Our target was a glutaredoxin-like protein from Triparma, or possibly just one domain of it. The site was a helical stretch together with a nearby loop, and the binder was a nanobody, numbered here sequentially along its chain rather than by an antibody scheme.

The target's sequence: MHWEEGPLHIRMYTKGGCTLCDVVKAGFSSLRDEGGEGFTFESVDITDVGNENIYEKYKYDIPVVTANDSYWFKHRFPKDVDWEGEIRQKVKDGGGGEFESIGTEPDAGRMERKRECKECGD

The starting nanobody: QVQLVESGGGLVQPGGSLRLSCAASGFTFSEYWMNWYRQVPGQGLEWVTSIDEDGNPFYADSVKGRFTVSRDNPKSTVSLQMNSLKPEDTGVYYCMAFYIDHPHDPHWGQGTQVTVSS

The two are predicted to dock like this:
Amino acid sequence: MHWEEGPLHIRMYTKGGCTLCDVVKAGFSSLRDEGGEGFTFESVDITDVGNENIYEKYKYDIPVVTANDSYWFKHRFPKDVDWEGEIRQKVKDGGGGEFESIGTEPDAGRMERKRECKECGD
Amino acid sequence: QVQLVESGGGLVQPGGSLRLSCAASGFTFSEYWMNWYRQVPGQGLEWVTSIDEDGNPFYADSVKGRFTVSRDNPKSTVSLQMNSLKPEDTGVYYCMAFYIDHPHDPHWGQGTQVTVSS
């Protein structure tokens, strides 16, 4: 392993019955088949026992995708970004670091707490 | 009212080809994701392929290289070309549509039977 390394690790937060999740998973599978074992991929079902904090954070925004534990994007692959090329380049560079995130990492629990506070009123 | 009507199913020998079509009405077709699912006998629904509003296709590993999805926005149709068919492809194929901002509110067709048997 190199200094900043381990292999690039992609994680997708998902649940059953999620078409967008199926699409994103297929995209990563396709890229791995073309390029071999350049990065690792893990699906995490947010409804599994013990994932309650993850569930409360991401429940309205799956799929949520992270690279090396840093938020990258949600819902679909970025339209105007050569995301395949960026993965290939990061693998060539030793797999470390993060991608420039698309939008803001979702946090449904934080958003719900903000709304409730506003509704507490005057 | 929203309507999705699939056609083109039938009986075909292994190695053969079929082309499915789904005619859509009642929504702004060009803004929707169009999807194909199949129900294999004795199993649940399996995602087969999707095509987004810009025409970018996505395929399940089991059909990649054999199936091609396409859309014709002026005709409000999505098509699925199925080549090199295997007995494992047997099932009822459903067209499904959703708007990206409301993916939990899909519209489903009634399905068309595809049977691959020698």
């Amino acid at each position: 392993m190199h200094w900043e390394e381990g292999p690039l690790h992609i994680r997708m937060y998902t649940k059953g019955g999620c078409t967008l999740c199926d699409v994103v998973k297929a995209g990563f599978s396709s890229l791995r088949d073309e390029g071999g074992e350049g990065f690792t991929f893990e699906s995490v079902d947010i409804t599994d026992v013990g994932n309650e904090n993850i569930y409360e954070k991401y429940k309205y925004d799956i799929p949520v995708v992270t690279a090396n534990d840093s938020y990258w994007f949600k819902h679909r692959f970025p339209k105007d970004v050569d995301w395949e090329g960026e993965i290939r380049q990061k693998v060539k560079d030793g797999g470390g670091g993060e991608f420039e995130s698309i939008g803001t990492e979702p946090d449904a629990g934080r958003m719900e707490r903000k709304r409730e506070c506003k509704e507490c009123g005057d | 009212q929203v309507q999705l009507v699939e056609s083109g199913g039938g009986l075909v020998q292994p190695g053969g080809s079929l082309r499915l079509s789904c005619a859509a009405s009642g929504f702004t077709f060009s803004e929707y994701w169009m999807n194909w699912y199949r129900q294999v006998p004795g199993q649940g629904l399996e995602w087969v392929t999707s095509i987004d509003e810009d025409g970018n296709p996505f395929y399940a590993d089991s059909v990649k290289g054999r199936f091609t999805v396409s859309r014709d926005n002026p005709k409000s149709t999505v098509s699925l070309q199925m080549n090199s068919l295997k007995p494992e492809d047997t099932g009822v194929y459903y067209c499904m549509a959703f708007y990206i901002d409301h993916p939990h509110d899909p519209h489903w067709g009634q399905g068309t039977q595809v049977t691959v048997s020698s």

Every structure and binding effect I describe came from computation, not measurement.

On the target, the helical part offered T19, the hydrophobic L20, V23 and A26, and a polar end at S29, S30 and D33. The loop supplied H75, F77 and the positively charged R76 and K79. Each mutant was made from the best design so far, which I'll call the template, and compared with it.

We began in the binder's CDR2 with D54E, which likely left predicted binding neither tighter nor looser. The aspartate had formed a salt bridge with the target's K79. Glutamate kept that bridge and also lay against the lysine, so the site seemed to accept an acid of either length. The template kept D54.

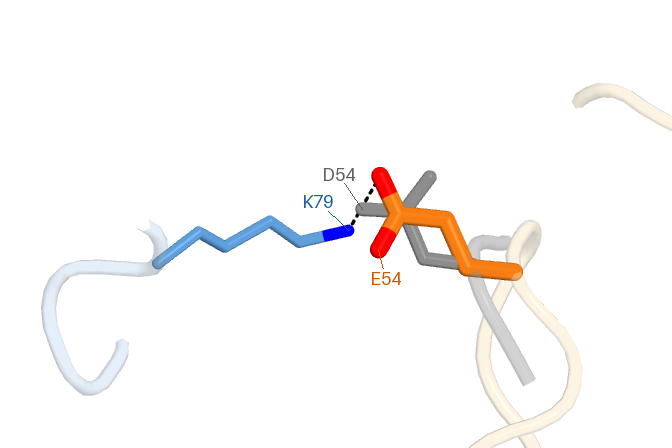
D54E beside the target's K79, with the old side chain in gray, the new one in orange and the target in blue. Here and below, any dashes link polar atoms that lie close in one sampled model; some don't hold up in repeat predictions, and the text doesn't count them.

The W33D mutant, in CDR1, was predicted to engage the target far less strongly than the template did. The tryptophan had rested on the target's L20, V23 and R76, and with aspartate no reliable binding pose emerged. An acid near an arginine may sound attractive, but it presumably could not replace a broad ring covering hydrophobic side chains.

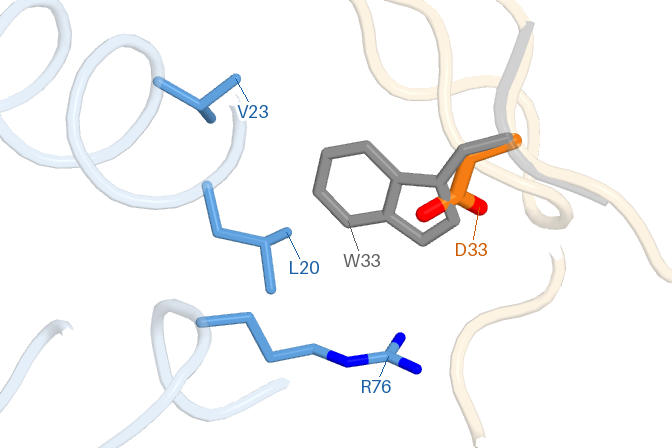
W33D laid onto the earlier design's pose, with the target's L20, V23 and R76.

Here's my read on I100T, in CDR3: probably no real difference in predicted affinity. Isoleucine had contacted the target's L20 and R76, whereas threonine only grazed R76. Elsewhere, the binder's Y37 gained a hydrogen bond to the target's D22. Either that compensated or the isoleucine had contributed little, and the mutation was not kept.

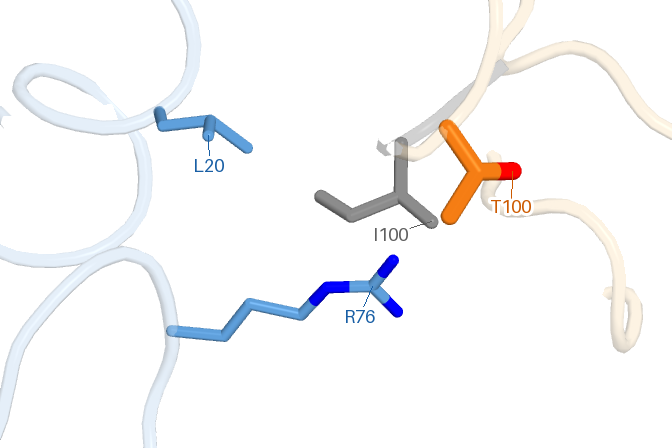
I100T with the target's L20 and R76.

The F98Y mutant, also in CDR3, was expected to bind much less strongly. Phenylalanine had sat against the target's T19 and L20, and the tyrosine version could not be placed on the target with confidence. The only difference was a hydroxyl, so I suspect this spot had neither room nor a hydrogen-bonding partner for it.

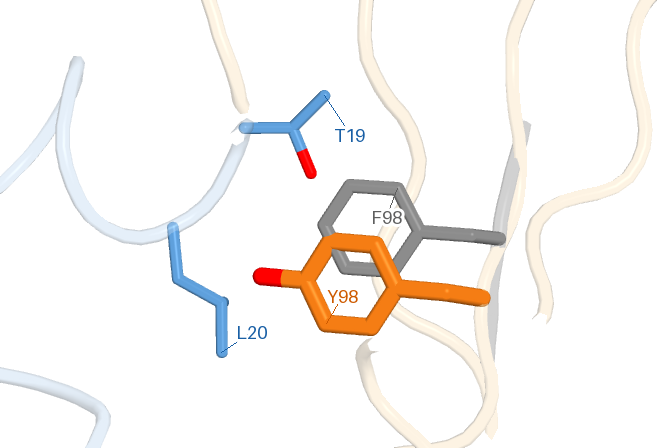
F98Y with the target's T19 and L20.

Y59M, in CDR2, probably made no difference to modelled binding. Tyrosine and methionine alike only brushed the target's A26, which suggested a position at the margin of the interface. The template stayed as it was.

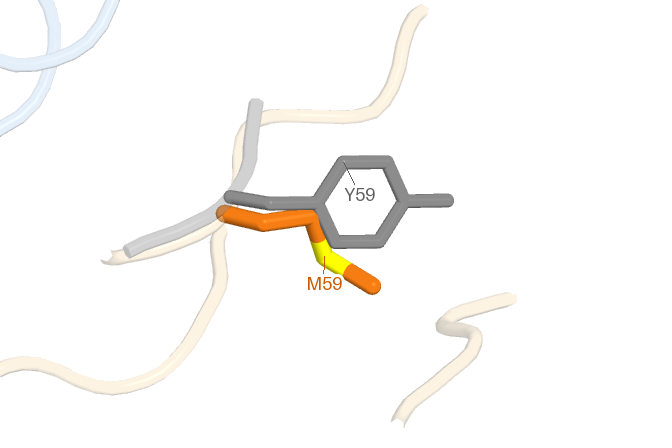
Y59M, with no target residue close enough to be drawn.

For S50I, again in CDR2, the prediction was a far looser binder than the template. The small serine had made only glancing contact with the target's T19 and V23, and isoleucine left no convincing pose. A branched side chain may have crowded the space between the two proteins. A light contact need not mean there is room to fill.

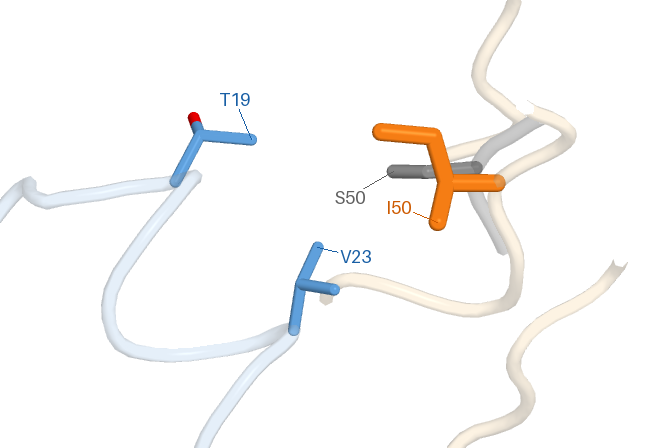
S50I with the target's T19 and V23.

W33Y was predicted to make the nanobody a tighter binder. Tyrosine covered the same target residues as tryptophan, L20, V23 and R76, while the binder's I100 lost its hold on R76. Those contacts don't explain the gain, although a smaller aromatic ring may simply have fitted better. This mutant became the template.

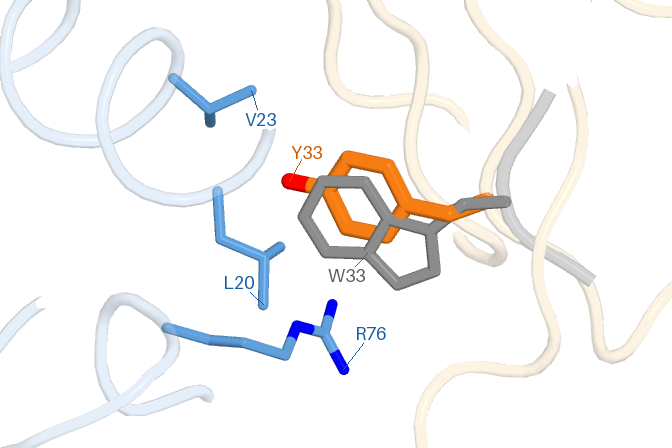
W33Y with the target's L20, V23 and R76.

The P103L mutant, in CDR3, was modelled as engaging the target less strongly than the new template did. Leucine met the target's L20 just as proline had, and the binder's I100 even regained R76. With no contact lost, my guess is that proline's rigid backbone had been helping to shape the loop.

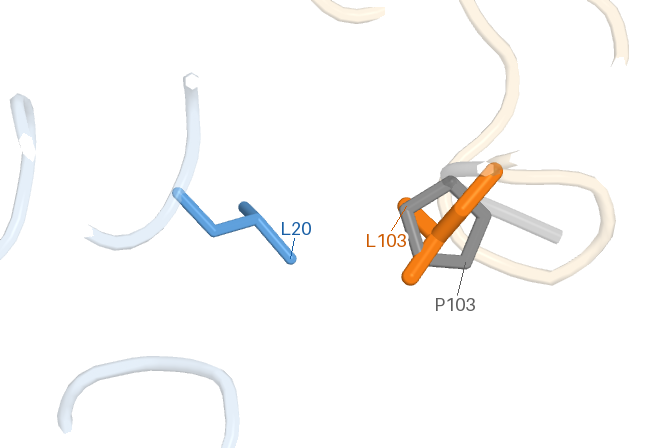
P103L with the target's L20.

My read on Y33Q with S50D was a probable large loss in computed affinity. Glutamine traded the ring's packing against the target's L20, V23 and R76 for a hydrogen bond to R76. Aspartate, replacing a serine that had skimmed T19 and V23, formed a salt bridge with that same arginine, and the binder took a different pose. The new polar bonds apparently did not make up for what was lost, though I can't divide the blame between the mutations.

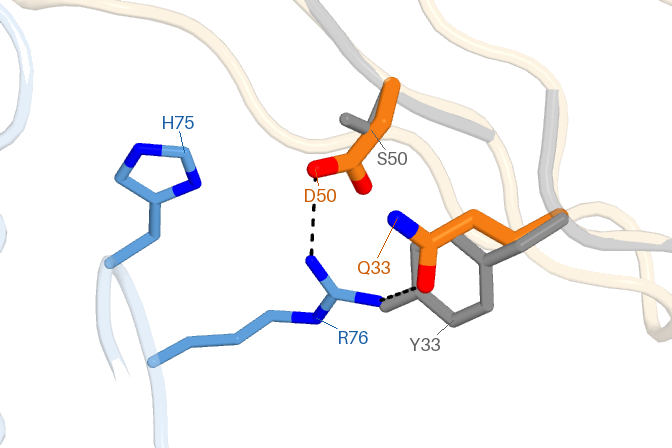
Y33Q and S50D with the target's H75 and R76, the old binder laid onto the new pose.

The mutant carrying D52W and Y59A, both in CDR2, was predicted to bind far less strongly. D52 had been just within reach of the target's R76, and Y59 of A26, and the pair of mutations gave no dependable pose. Replacing a small acid with a bulky ring beside the arginine was a plausible cause. But tolerating methionine at 59 did not guarantee tolerating alanine, so either could have mattered.

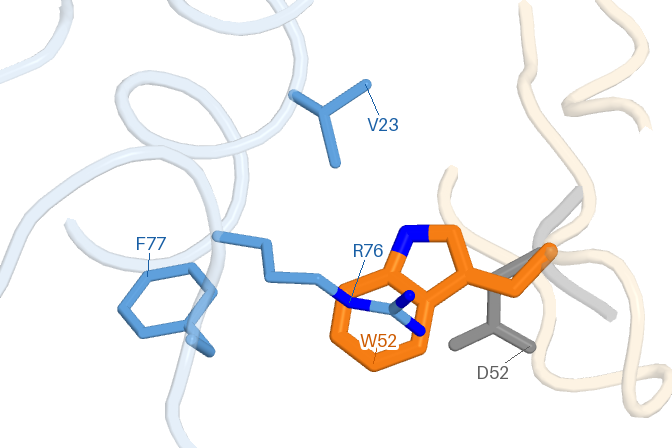
D52W with the target's V23, R76 and F77.

E53K together with D54E was expected to impair binding severely. The binder's E53 had formed salt bridges with the target's R76 and K79, and D54 with K79, but the mutant had no well-defined pose. Since D54E alone had been neutral on the earlier template, suspicion fell on E53K, which would have faced the positive loop with another positive charge.

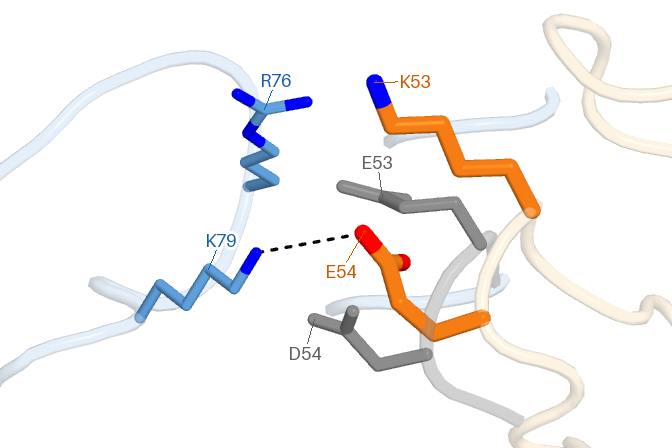
E53K and D54E with the target's R76 and K79.

For F58V with P103F, the prediction was a looser binder than the template. In CDR2, F58 had leaned on the target's V23 and F77, while valine reached V23 and A26 instead. Phenylalanine at 103 kept L20 and added H75, and the binder's I100 settled against L20 and R76. Losing the contact with F77, or losing the proline again, may have outweighed these additions, but the pair didn't tell us which.

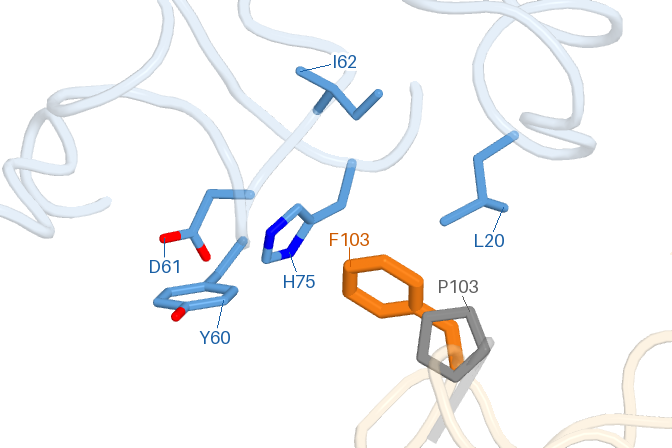
P103F with the target's L20, Y60, D61, I62 and H75.

N56T with I100F was predicted to give a tighter binder than the template. Position 56, in CDR2, had no stable contact with the target before or after. At 100, isoleucine had only grazed the target's R76, whereas phenylalanine nestled against L20, H75 and R76. Salt bridges also appeared from the binder's D52 to the target's K79, and from its framework K64 to the target's D33.

A ring suits such a spot, since it can cover a leucine and lie flat against histidine or arginine. Still, neither mutation was tested alone, so the credit belonged to the pair, and both went into the template.

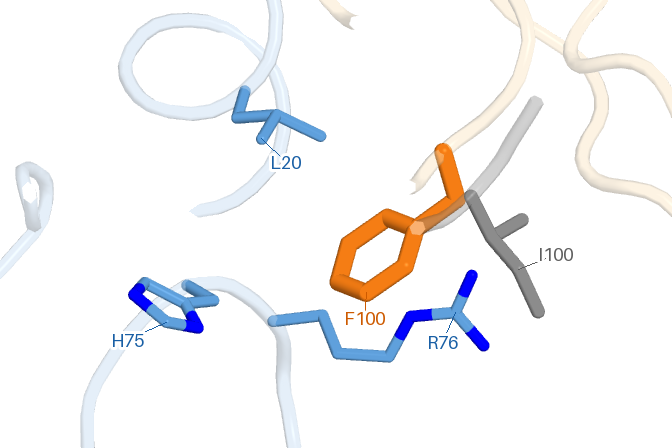
I100F with the target's L20, H75 and R76.

The D54H mutant was computed to engage the target much less strongly than that template did. Histidine still touched the target's K79 but no longer formed a salt bridge, and the bridge from the binder's K64 to the target's D33 went too. Set beside the glutamate, which had made no difference, this suggested that the negative charge was what counted at 54.

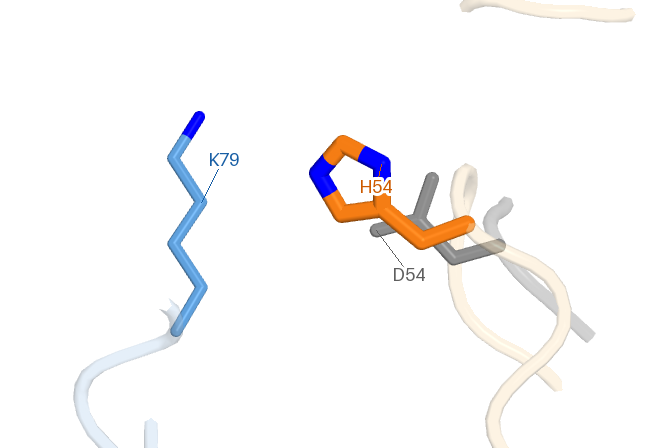
D54H with the target's K79.

I read M96F, in CDR3, as probably a large loss in predicted affinity. Methionine had scarcely reached the target's T19. Phenylalanine pressed against it, as did the binder's Y37 now, but F58 lost its contact with the target's F77. Perhaps the rigid ring acted as a wedge, tilting the binder away from the target's loop.

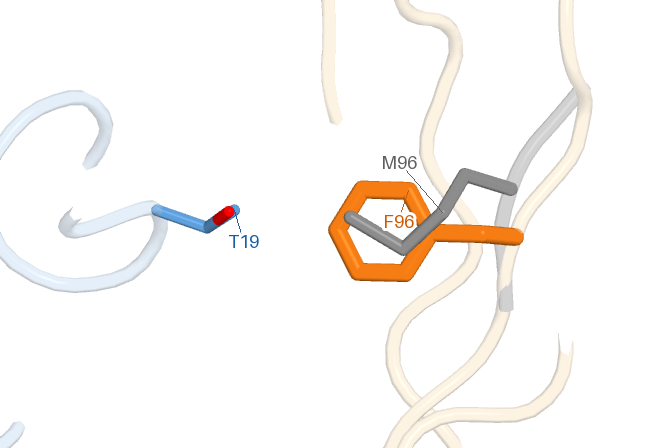
M96F with the target's T19.

The Y33F mutant was predicted to bind more strongly. Both rings lay on the target's L20 and R76, and the binder's D52 gained a salt bridge with R76. Removing the hydroxyl may have suited the hydrophobic surroundings and let the arginine settle toward the acid. F33 was carried forward into the template.

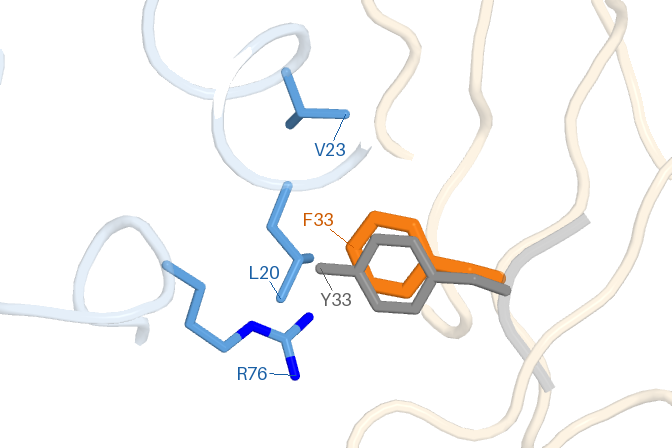
Y33F with the target's L20, V23 and R76.

F58E was expected to impair binding badly. The phenylalanine had spanned the target's V23 and F77, and with glutamate the model found no trustworthy pose. Putting a charge against those nonpolar side chains would be costly, which was the likeliest explanation.

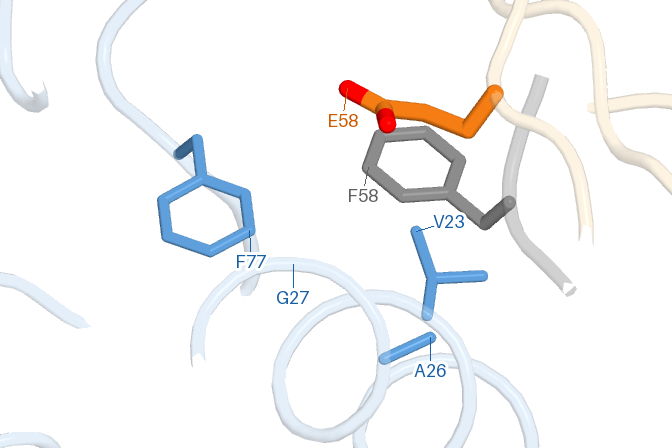
F58E with the target's V23, A26, G27 and F77.

The best design overall was therefore the Y33F mutant, which differed from the start by W33F, N56T and I100F. It was predicted to bind far better than the starting nanobody, with moderate confidence in the modelled interface.

Its sequence: QVQLVESGGGLVQPGGSLRLSCAASGFTFSEYFMNWYRQVPGQGLEWVTSIDEDGTPFYADSVKGRFTVSRDNPKSTVSLQMNSLKPEDTGVYYCMAFYFDHPHDPHWGQGTQVTVSS

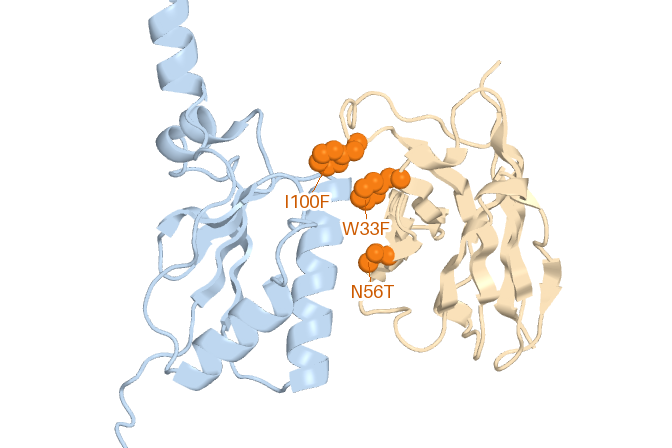
The whole final complex, with the target in pale blue, the binder in pale orange and the side chains that differ from the start as orange spheres.

So what did this target want from a binder? The predictions favored aromatic rings over its hydrophobic patch: the binder's F33 on L20 and R76, F98 on T19 and L20, and F58 between V23 and F77. F100 on L20, H75 and R76 belonged with these, though it arrived alongside T56. They also favored acids at binder positions 52, 53 and 54, facing the target's R76 and K79, and proline at 103.

The framework contributed too, with W47 on the target's D22, V23 and A26, Y37 hydrogen-bonding to T19, and K64 reaching S30 and D33, although none of these was varied.

The predictions argued against small polar or charged side chains in place of the rings, a hydroxyl on the ring at 98, and loss or reversal of negative charge opposite the target's basic loop. They also disfavored added bulk at 50 and 96, where the original side chains made only light contact.